User: Here are a bacterial YokE-like PH domain-containing protein and a nanobody designed against it.

Target: MAFVILQQVSSPHAKANARKTLDKPVALKYLTEYFTSDEYESLKKKFPNEVFYIWGAKLERGHQIPKMIPNKSLVLFRRGQRVFRLGAIHALFVKPELAEYLWGVDEYGETWSIVYMLSRVRDVSFPMCEVNQVIGRKSTDNWQGMTALEGESAELAIAYIKQHIGK

Starting nanobody: QVQLVESGGGLVQAGGSLRLSCVVSGSVPSNAPMGWYRQAPGKQRELVAAIASPTLVVYVDSVKGRFTISKDNAKKTVYLQMNSLKPEDTADYFCNLYNTSGGYLNVWGQGTQVTVSS

Predicted structure:
Amino acid sequence: MAFVILQQVSSPHAKANARKTLDKPVALKYLTEYFTSDEYESLKKKFPNEVFYIWGAKLERGHQIPKMIPNKSLVLFRRGQRVFRLGAIHALFVKPELAEYLWGVDEYGETWSIVYMLSRVRDVSFPMCEVNQVIGRKSTDNWQGMTALEGESAELAIAYIKQHIGK
Amino acid sequence: QVQLVESGGGLVQAGGSLRLSCVVSGSVPSNAPMGWYRQAPGKQRELVAAIASPTLVVYVDSVKGRFTISKDNAKKTVYLQMNSLKPEDTADYFCNLYNTSGGYLNVWGQGTQVTVSS
Repeated sequence: MAFVILQQVSSPHAKANARKTLDKPVALKYLTEYFTSDEYESLKKKFPNEVFYIWGAKLERGHQIPKMIPNKSLVLFRRGQRVFRLGAIHALFVKPELAEYLWGVDEYGETWSIVYMLSRVRDVSFPMCEVNQVIGRKSTDNWQGMTALEGESAELAIAYIKQHIGK
Repeated sequence: QVQLVESGGGLVQAGGSLRLSCVVSGSVPSNAPMGWYRQAPGKQRELVAAIASPTLVVYVDSVKGRFTISKDNAKKTVYLQMNSLKPEDTADYFCNLYNTSGGYLNVWGQGTQVTVSS
């Protein structure tokens, strides 16, 4: 992995969205109209069971996309003070209509148009403050909703995660 | 300015031990994490171990149980105790200080060579 995405799932919208697509998987068959034939066939190859966990980000986060590369990016999801889930980005799209179908829009009419599908999803439980300290951030850093790590900070985060999930 | 100076490298037989030292000079936040990285010929530099606090250390899988990182705050020195050395541990070893709290800081030492012969 070359990148680590720190993702907060704490706001009312984020919790509601998570119940739809992150706390449980979504079946590909319900999403067919949002993909071209080539995209759909690629997703079937990437996800042989044709189900996957999905998360998203607002378009204002578009500058982070170069650090959200499929098969090279690990995502840490936190609620409150703990990381509760992790997964690897296996596919990523910018598709406003898909995002609106999945989650609707917020109070400003905006949706989470950067949509990504996860593989290797695992339930975990470790303190956000330890992740922050290992990667050289303030222990109370709130990840500003979403933060993408690269270089040394990503390597440090990955070593911490492996140490806590590798038993 | 912050400077890192490594020492303690050398030639050692497989199964042997070395202790690397990294002396920090300049004004450094006491809670900034520090780590050891290594680079073998033709390979990318990789993390070996890092210490964020006396109770918060991380290691890569290949060195767990063999290497120990520690810090002496009074001497401003970070150590890497390397036991049960293998030829695969042969590399240039670099000390790093990485911090983004209150400002970006990413400082590297010049390195110290470790050569493990079979």

How does the nanobody sit?

Advisor: Every structure and binding verdict here is computed, and none has been checked by experiment. Numbering runs sequentially along each chain, not by an antibody scheme. The nanobody ends at 118, so all higher numbers below belong to the target.

The site comprises two helical stretches, E130 to I135 and E152 to Q163, and the loop G136 to K138. In CDR2, A52, L56 and V58 cover target V134 and its neighbours, while the backbones of V57 and Y59 hydrogen-bond to Q163. In CDR3, Y98 lies against I135, E152 and S153, T100 and S101 bond to the G136 backbone, and N106 bonds to E152. CDR1's P33 touches G136. From the framework, Y37 and W108 flank E152, and L47 meets E155 and L156. This design is the first incumbent, the best so far.

User: Summarise what L56F with S101D does to binding.

Advisor: Predicted binding is greatly reduced, and no reliable complex emerges. L56 normally fits among target E130, Q133, V134 and Y160, where a rigid ring may be too bulky. Aspartate adds charge where S101 meets the target loop. Either change could be responsible.

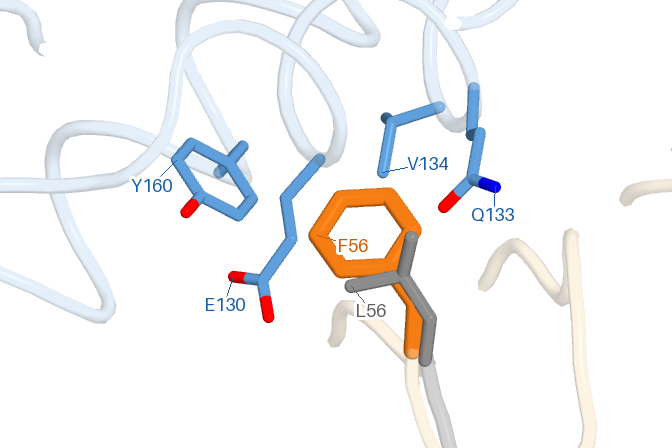
L56F laid onto the incumbent's pose near E130, Q133, V134 and Y160, with the old side chain gray, the new one orange and target residues blue. Only one of the repeated predictions is pictured each time, with dashes for its possible hydrogen bonds; the description keeps to bonds found in a majority of the models.

User: Do A52G, Y98N and S101R together hold the target more firmly?

Advisor: No, far less firmly in the prediction, with no dependable placement. Glycine removes the methyl touching target Q133 and V134, asparagine removes the ring against I135, and arginine brings positive charge near R137. Their effects cannot be separated.

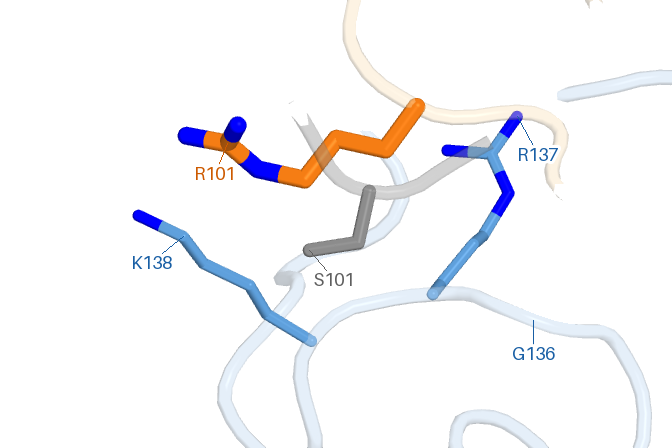
S101R beside target G136, R137 and K138.

User: How does L56R with Y59N fare?

Advisor: It is predicted to fare far worse, without a trustworthy pose. Arginine puts a long, charged chain where leucine covers target V134 and Y160. Y59 bonds to Q163 through its backbone, which asparagine could in principle also do.

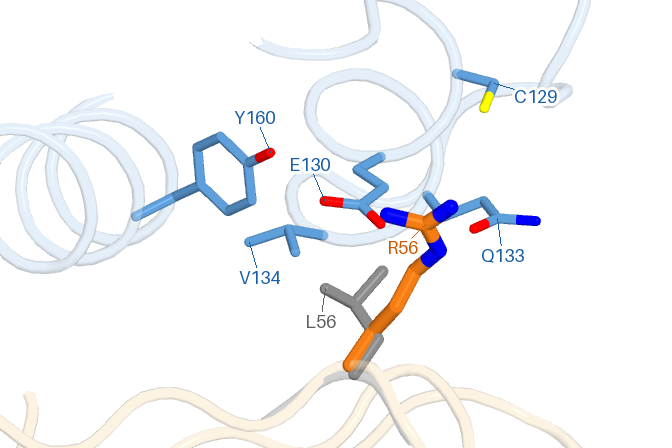
L56R overlaid on the incumbent's pose, with target C129, E130, Q133, V134 and Y160.

User: Verdict on L56V with Y59N?

Advisor: Detrimental, as modelled. N59 keeps the backbone bond to target Q163, but the shorter V56 reaches only E130, leaving Q133, V134 and Y160. Leucine's reach probably matters. Since this variant shares Y59N with the previous one, valine appears better tolerated than arginine at 56.

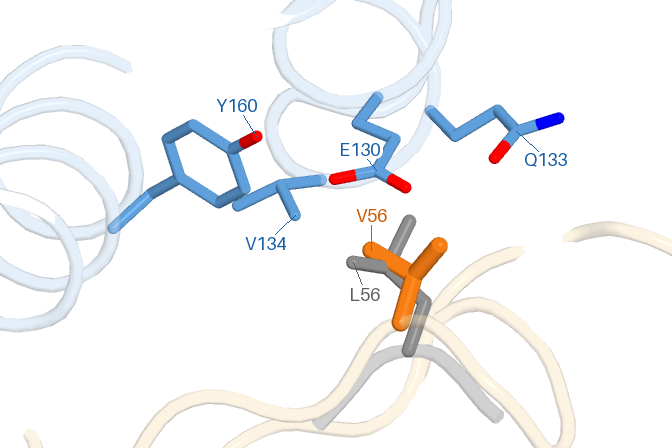
L56V with target E130, Q133, V134 and Y160.

User: Would ordering A52F with S101T give me a better binder?

Advisor: No, expect a worse one. F52 adds target L156 to alanine's contacts, but T101 loses its backbone bond to G136 and its contact with R137. T100 also loses its backbone bond, and V58 leaves V134. The added bulk may push the nanobody away from the loop.

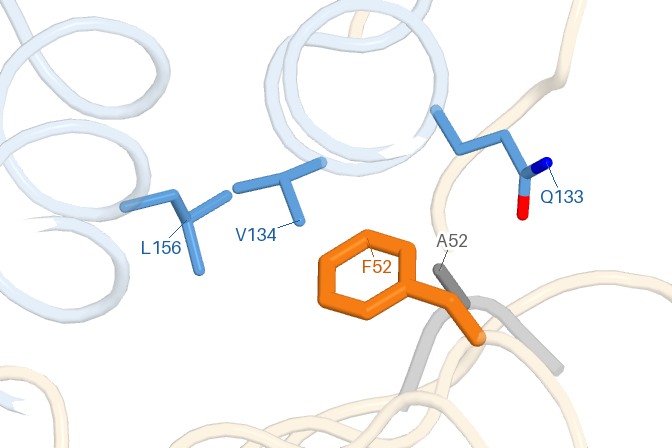
A52F near target Q133, V134 and L156.

User: What is the binding consequence of P33D, L56F and Y59F?

Advisor: A large predicted reduction, with no credible docking. Aspartate brings charge to CDR1 near target G136, and Y59 loses its hydroxyl. L56F recurs from another variant lacking a reliable pose, making it a suspect, though it is not isolated.

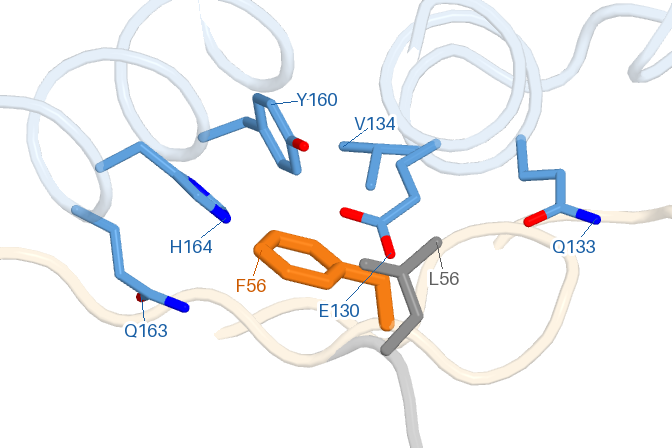
L56F superimposed on the incumbent's pose, with target E130, Q133, V134, Y160, Q163 and H164.

User: Do T55G, T100R and S101A leave the target bound more firmly?

Advisor: Yes, more firmly by prediction, and this variant becomes the incumbent. Both CDR3 positions keep their backbone bonds to target G136. R100 gives up threonine's side-chain bond but lies along R137, despite their like charges, and A101 touches K138 as well as R137. CDR2 position 55 makes no lasting contact either way. Broader coverage of the loop may help, but no single change earns the credit.

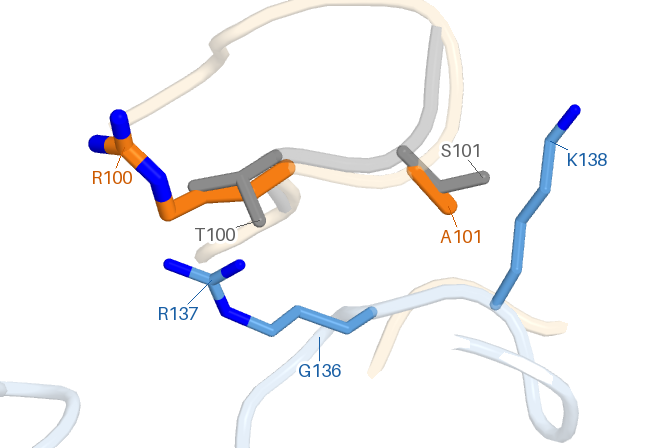
S101A and T100R beside target G136, R137 and K138.

User: How does N31I with N106S compare with that incumbent?

Advisor: It fares better in the model and takes over, carrying all five changes forward. Direct contacts don't explain this: neither I31 in CDR1 nor S106 steadily touches the target, and N106's bond to E152 disappears.

The gains lie elsewhere. Framework D61 forms a salt bridge with target K162, and Y98 hydrogen-bonds to the V134 backbone. R100 escapes the charge of R137 and now bonds to S153 and the I135 backbone. The interface may be settling differently.

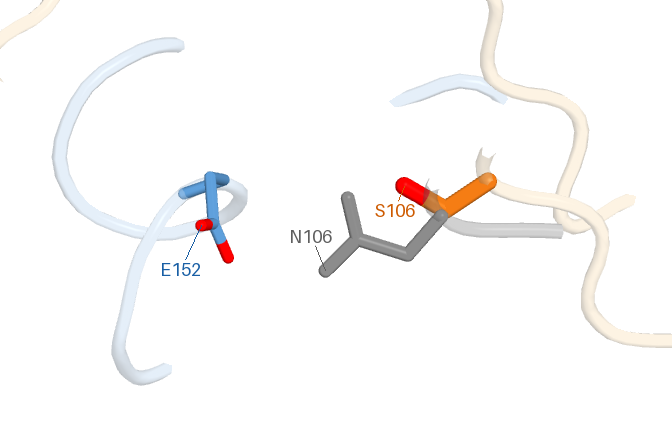
N106S near target E152.

User: Your verdict on N99S, R100S and G102N?

Advisor: Computed to be detrimental. S100 still bonds to target G136 but loses arginine's bonds to I135 and S153, while CDR3 positions 99 and 102 only graze the target before and after. I31 gains loop contacts, but the D61 salt bridge and Y98's bond to V134 go.

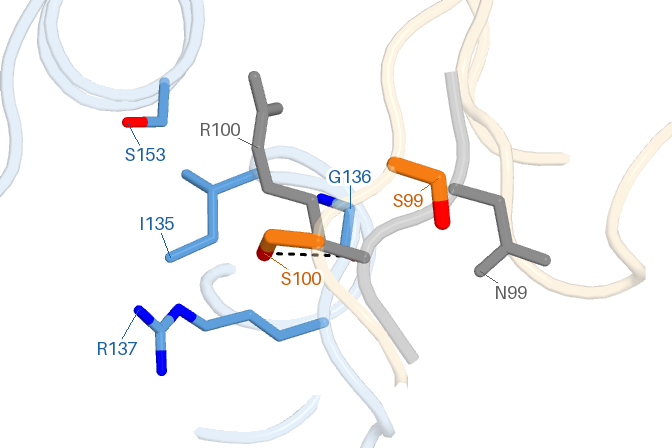
R100S and N99S with target I135, G136, R137 and S153.

User: Would V57T with R100S be a better binder to order?

Advisor: No, it is predicted to be worse. T57 preserves the backbone bond to target Q163. S100 bonds to both I135 and G136 here, but not S153, and the D61 salt bridge and Y98's hydrogen bond vanish again. Serine may be too short to link the loop with the S153 helix.

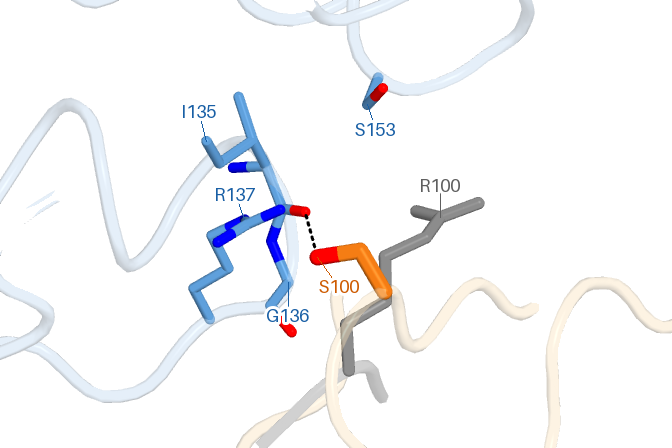
R100S among target I135, G136, R137 and S153.

User: Sum up the effect of P33A, L56K and V57T.

Advisor: Modelled binding falls sharply, and the placement is unreliable. P33 only brushes the target, and V57T is compatible with a pose in the previous variant. That points tentatively to lysine at 56, whose charge would suit the patch at target V134 and Y160 poorly.

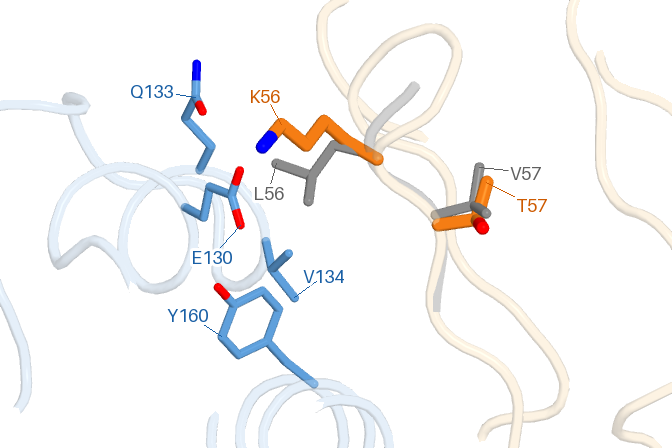
L56K and V57T placed on the incumbent's pose, with target E130, Q133, V134 and Y160.

User: Is the grip firmer with just N99S and R100S?

Advisor: No, the predicted grip is weaker. S99 remains marginal, S100 loses the bonds to target I135 and S153, and the D61 salt bridge breaks. So the earlier decline does not require G102N. R100S is common to all three serine-100 variants, which suggests arginine contributes.

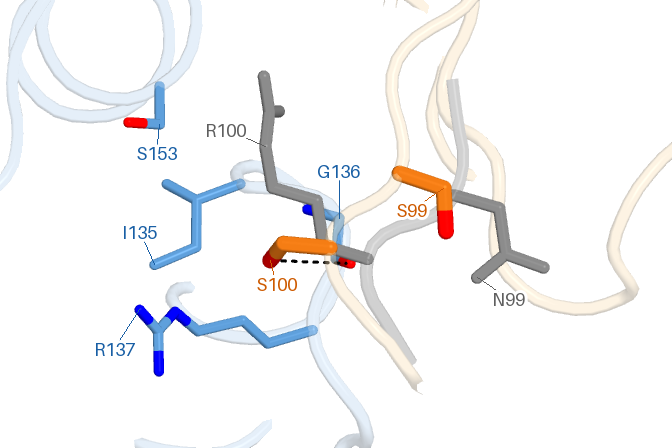
R100S and N99S near target I135, G136, R137 and S153.

User: How does V58A with Y98F do?

Advisor: Far worse, as computed, with no convincing complex. Alanine shrinks the side chain touching target V134, A159, Y160 and Q163. Phenylalanine lacks the hydroxyl that bonds Y98 to the V134 backbone. Two central anchors are probably weakened at once.

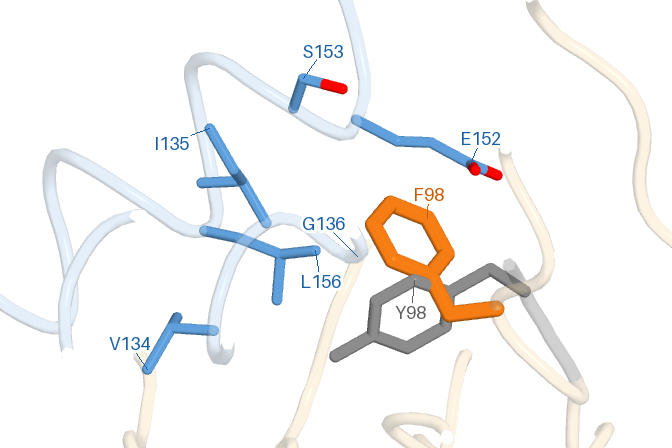
Y98F with target V134, I135, G136, E152, S153 and L156.

User: And the verdict on P33R, Y98S and R100K?

Advisor: Strongly detrimental in the prediction. S98 makes no lasting contact, abandoning target V134, I135, G136 and L156. R33 reaches V134 and L156 instead, but apparently cannot compensate, and A52 leaves V134. K100 retains the G136 and S153 bonds but loses the one to I135.

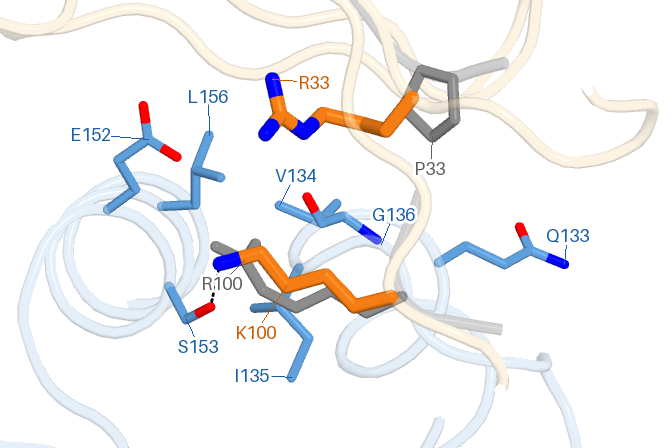
R100K and P33R with target Q133, V134, I135, G136, E152, S153 and L156.

User: Would P33V, R100L and G102R get me a better binder?

Advisor: No, a much worse one is expected. L100 keeps the backbone bond to target G136 and touches R137, but its nonpolar side chain cannot bond to I135 or S153. R102 finds no steady partner. V33 gains V134 and L156, while Y37, A52 and V58 each lose contact area.

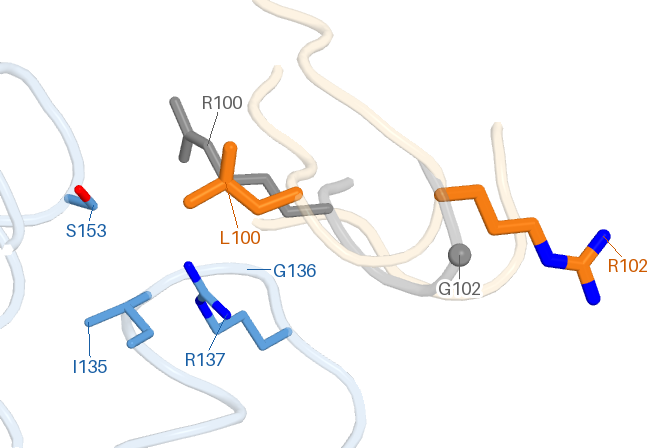
R100L and G102R with target I135, G136, R137 and S153.

User: What do V57Q, Y98F and G102N do to binding?

Advisor: They reduce it greatly, by prediction. Q57 keeps its backbone bond to target Q163, and N102 sits clear of the target. F98 still lies against I135 and L156 but cannot bond to V134. L47's bond to E155 and the D61 salt bridge also go. Both Y98F variants fall far, hinting that the hydroxyl matters.

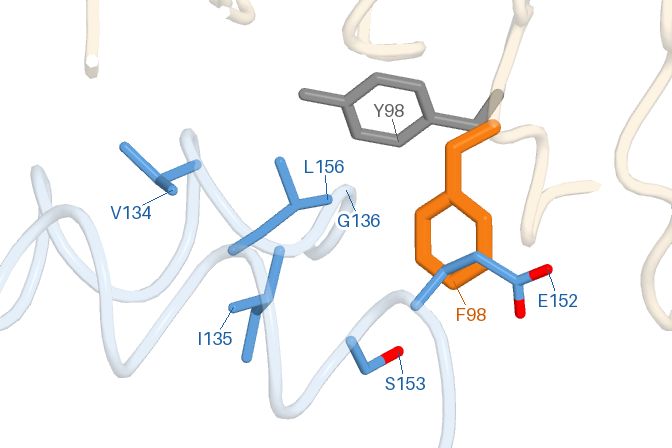
Y98F among target V134, I135, G136, E152, S153 and L156.

User: Do Y98S, N99T and A101S bind more firmly than the incumbent?

Advisor: No, less firmly in the model. S98 merely skims target G136, and S101 keeps its backbone bond but leaves K138. T99 gains a bond to G136, and CDR1 touches the loop more. That may cushion the missing ring, since the decline is smaller than in the other Y98S variant.

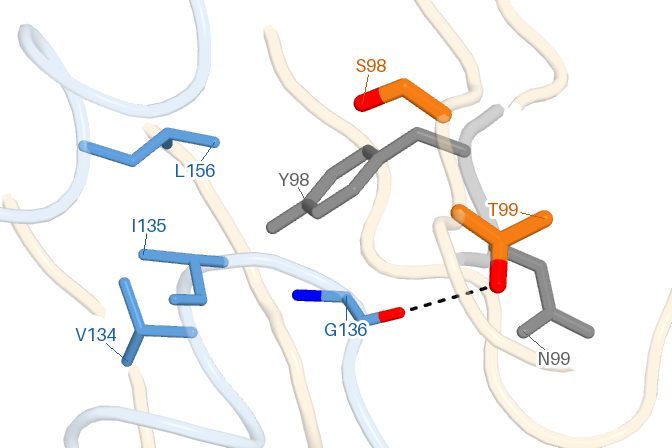
Y98S and N99T with target V134, I135, G136 and L156.

User: How does P33T with N99S fare?

Advisor: About equally, as predicted, so the incumbent stays. T33 hydrogen-bonds to the backbones of target Q133 and V134 and touches L156, while S99 remains peripheral. Y37 loses E152, A52 loses V134 and V58 loses Q163, so gains and losses seem to cancel.

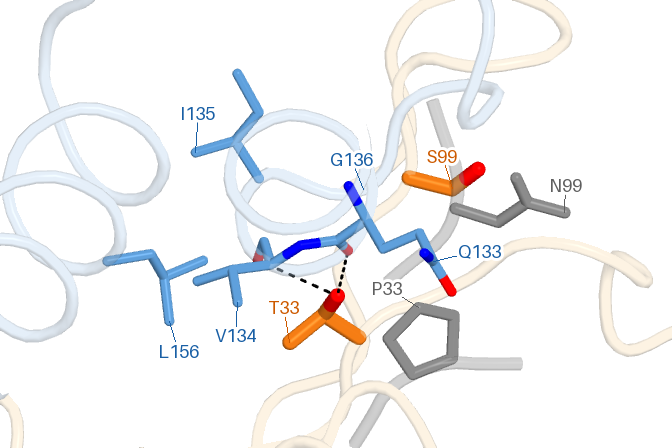
P33T and N99S with target Q133, V134, I135, G136 and L156.

User: Which design comes out best, and what does this target want?

Advisor: The best carries N31I, T55G, T100R, S101A and N106S. It is predicted to bind far better than the start, with a confidently modelled interface.

Final nanobody: QVQLVESGGGLVQAGGSLRLSCVVSGSVPSIAPMGWYRQAPGKQRELVAAIASPGLVVYVDSVKGRFTISKDNAKKTVYLQMNSLKPEDTADYFCNLYNRAGGYLSVWGQGTQVTVSS

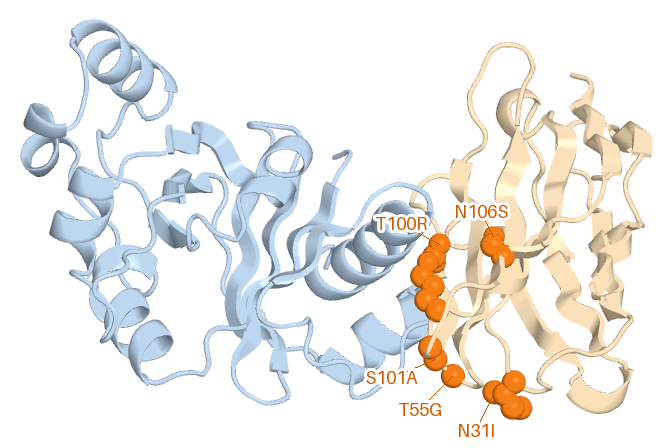
The final complex, with the target pale blue, the nanobody pale orange and side chains that differ from the start as orange spheres.

The predictions favor modest nonpolar side chains in CDR2 over target V134 and Y160: alanine at 52, leucine at 56 and valine at 58. In CDR3 they favor tyrosine at 98, offering both a ring and a hydroxyl, arginine at 100 to reach I135 and S153, and a small alanine at 101, with the backbones of 100 and 101 bonded to G136. Positions 57 and 59 hold Q163 through their backbones. Framework Y37, L47 and W108 support the interface along E152 to L156, and acidic D61 pairs with K162.

The predictions disfavor variants with aromatic, charged or shorter residues at 56, any tested replacement of Y98, or serine or leucine at 100. Extra contacts from CDR1 do not appear to make up for those losses. Because every variant combines changes, these preferences for individual positions remain inferences.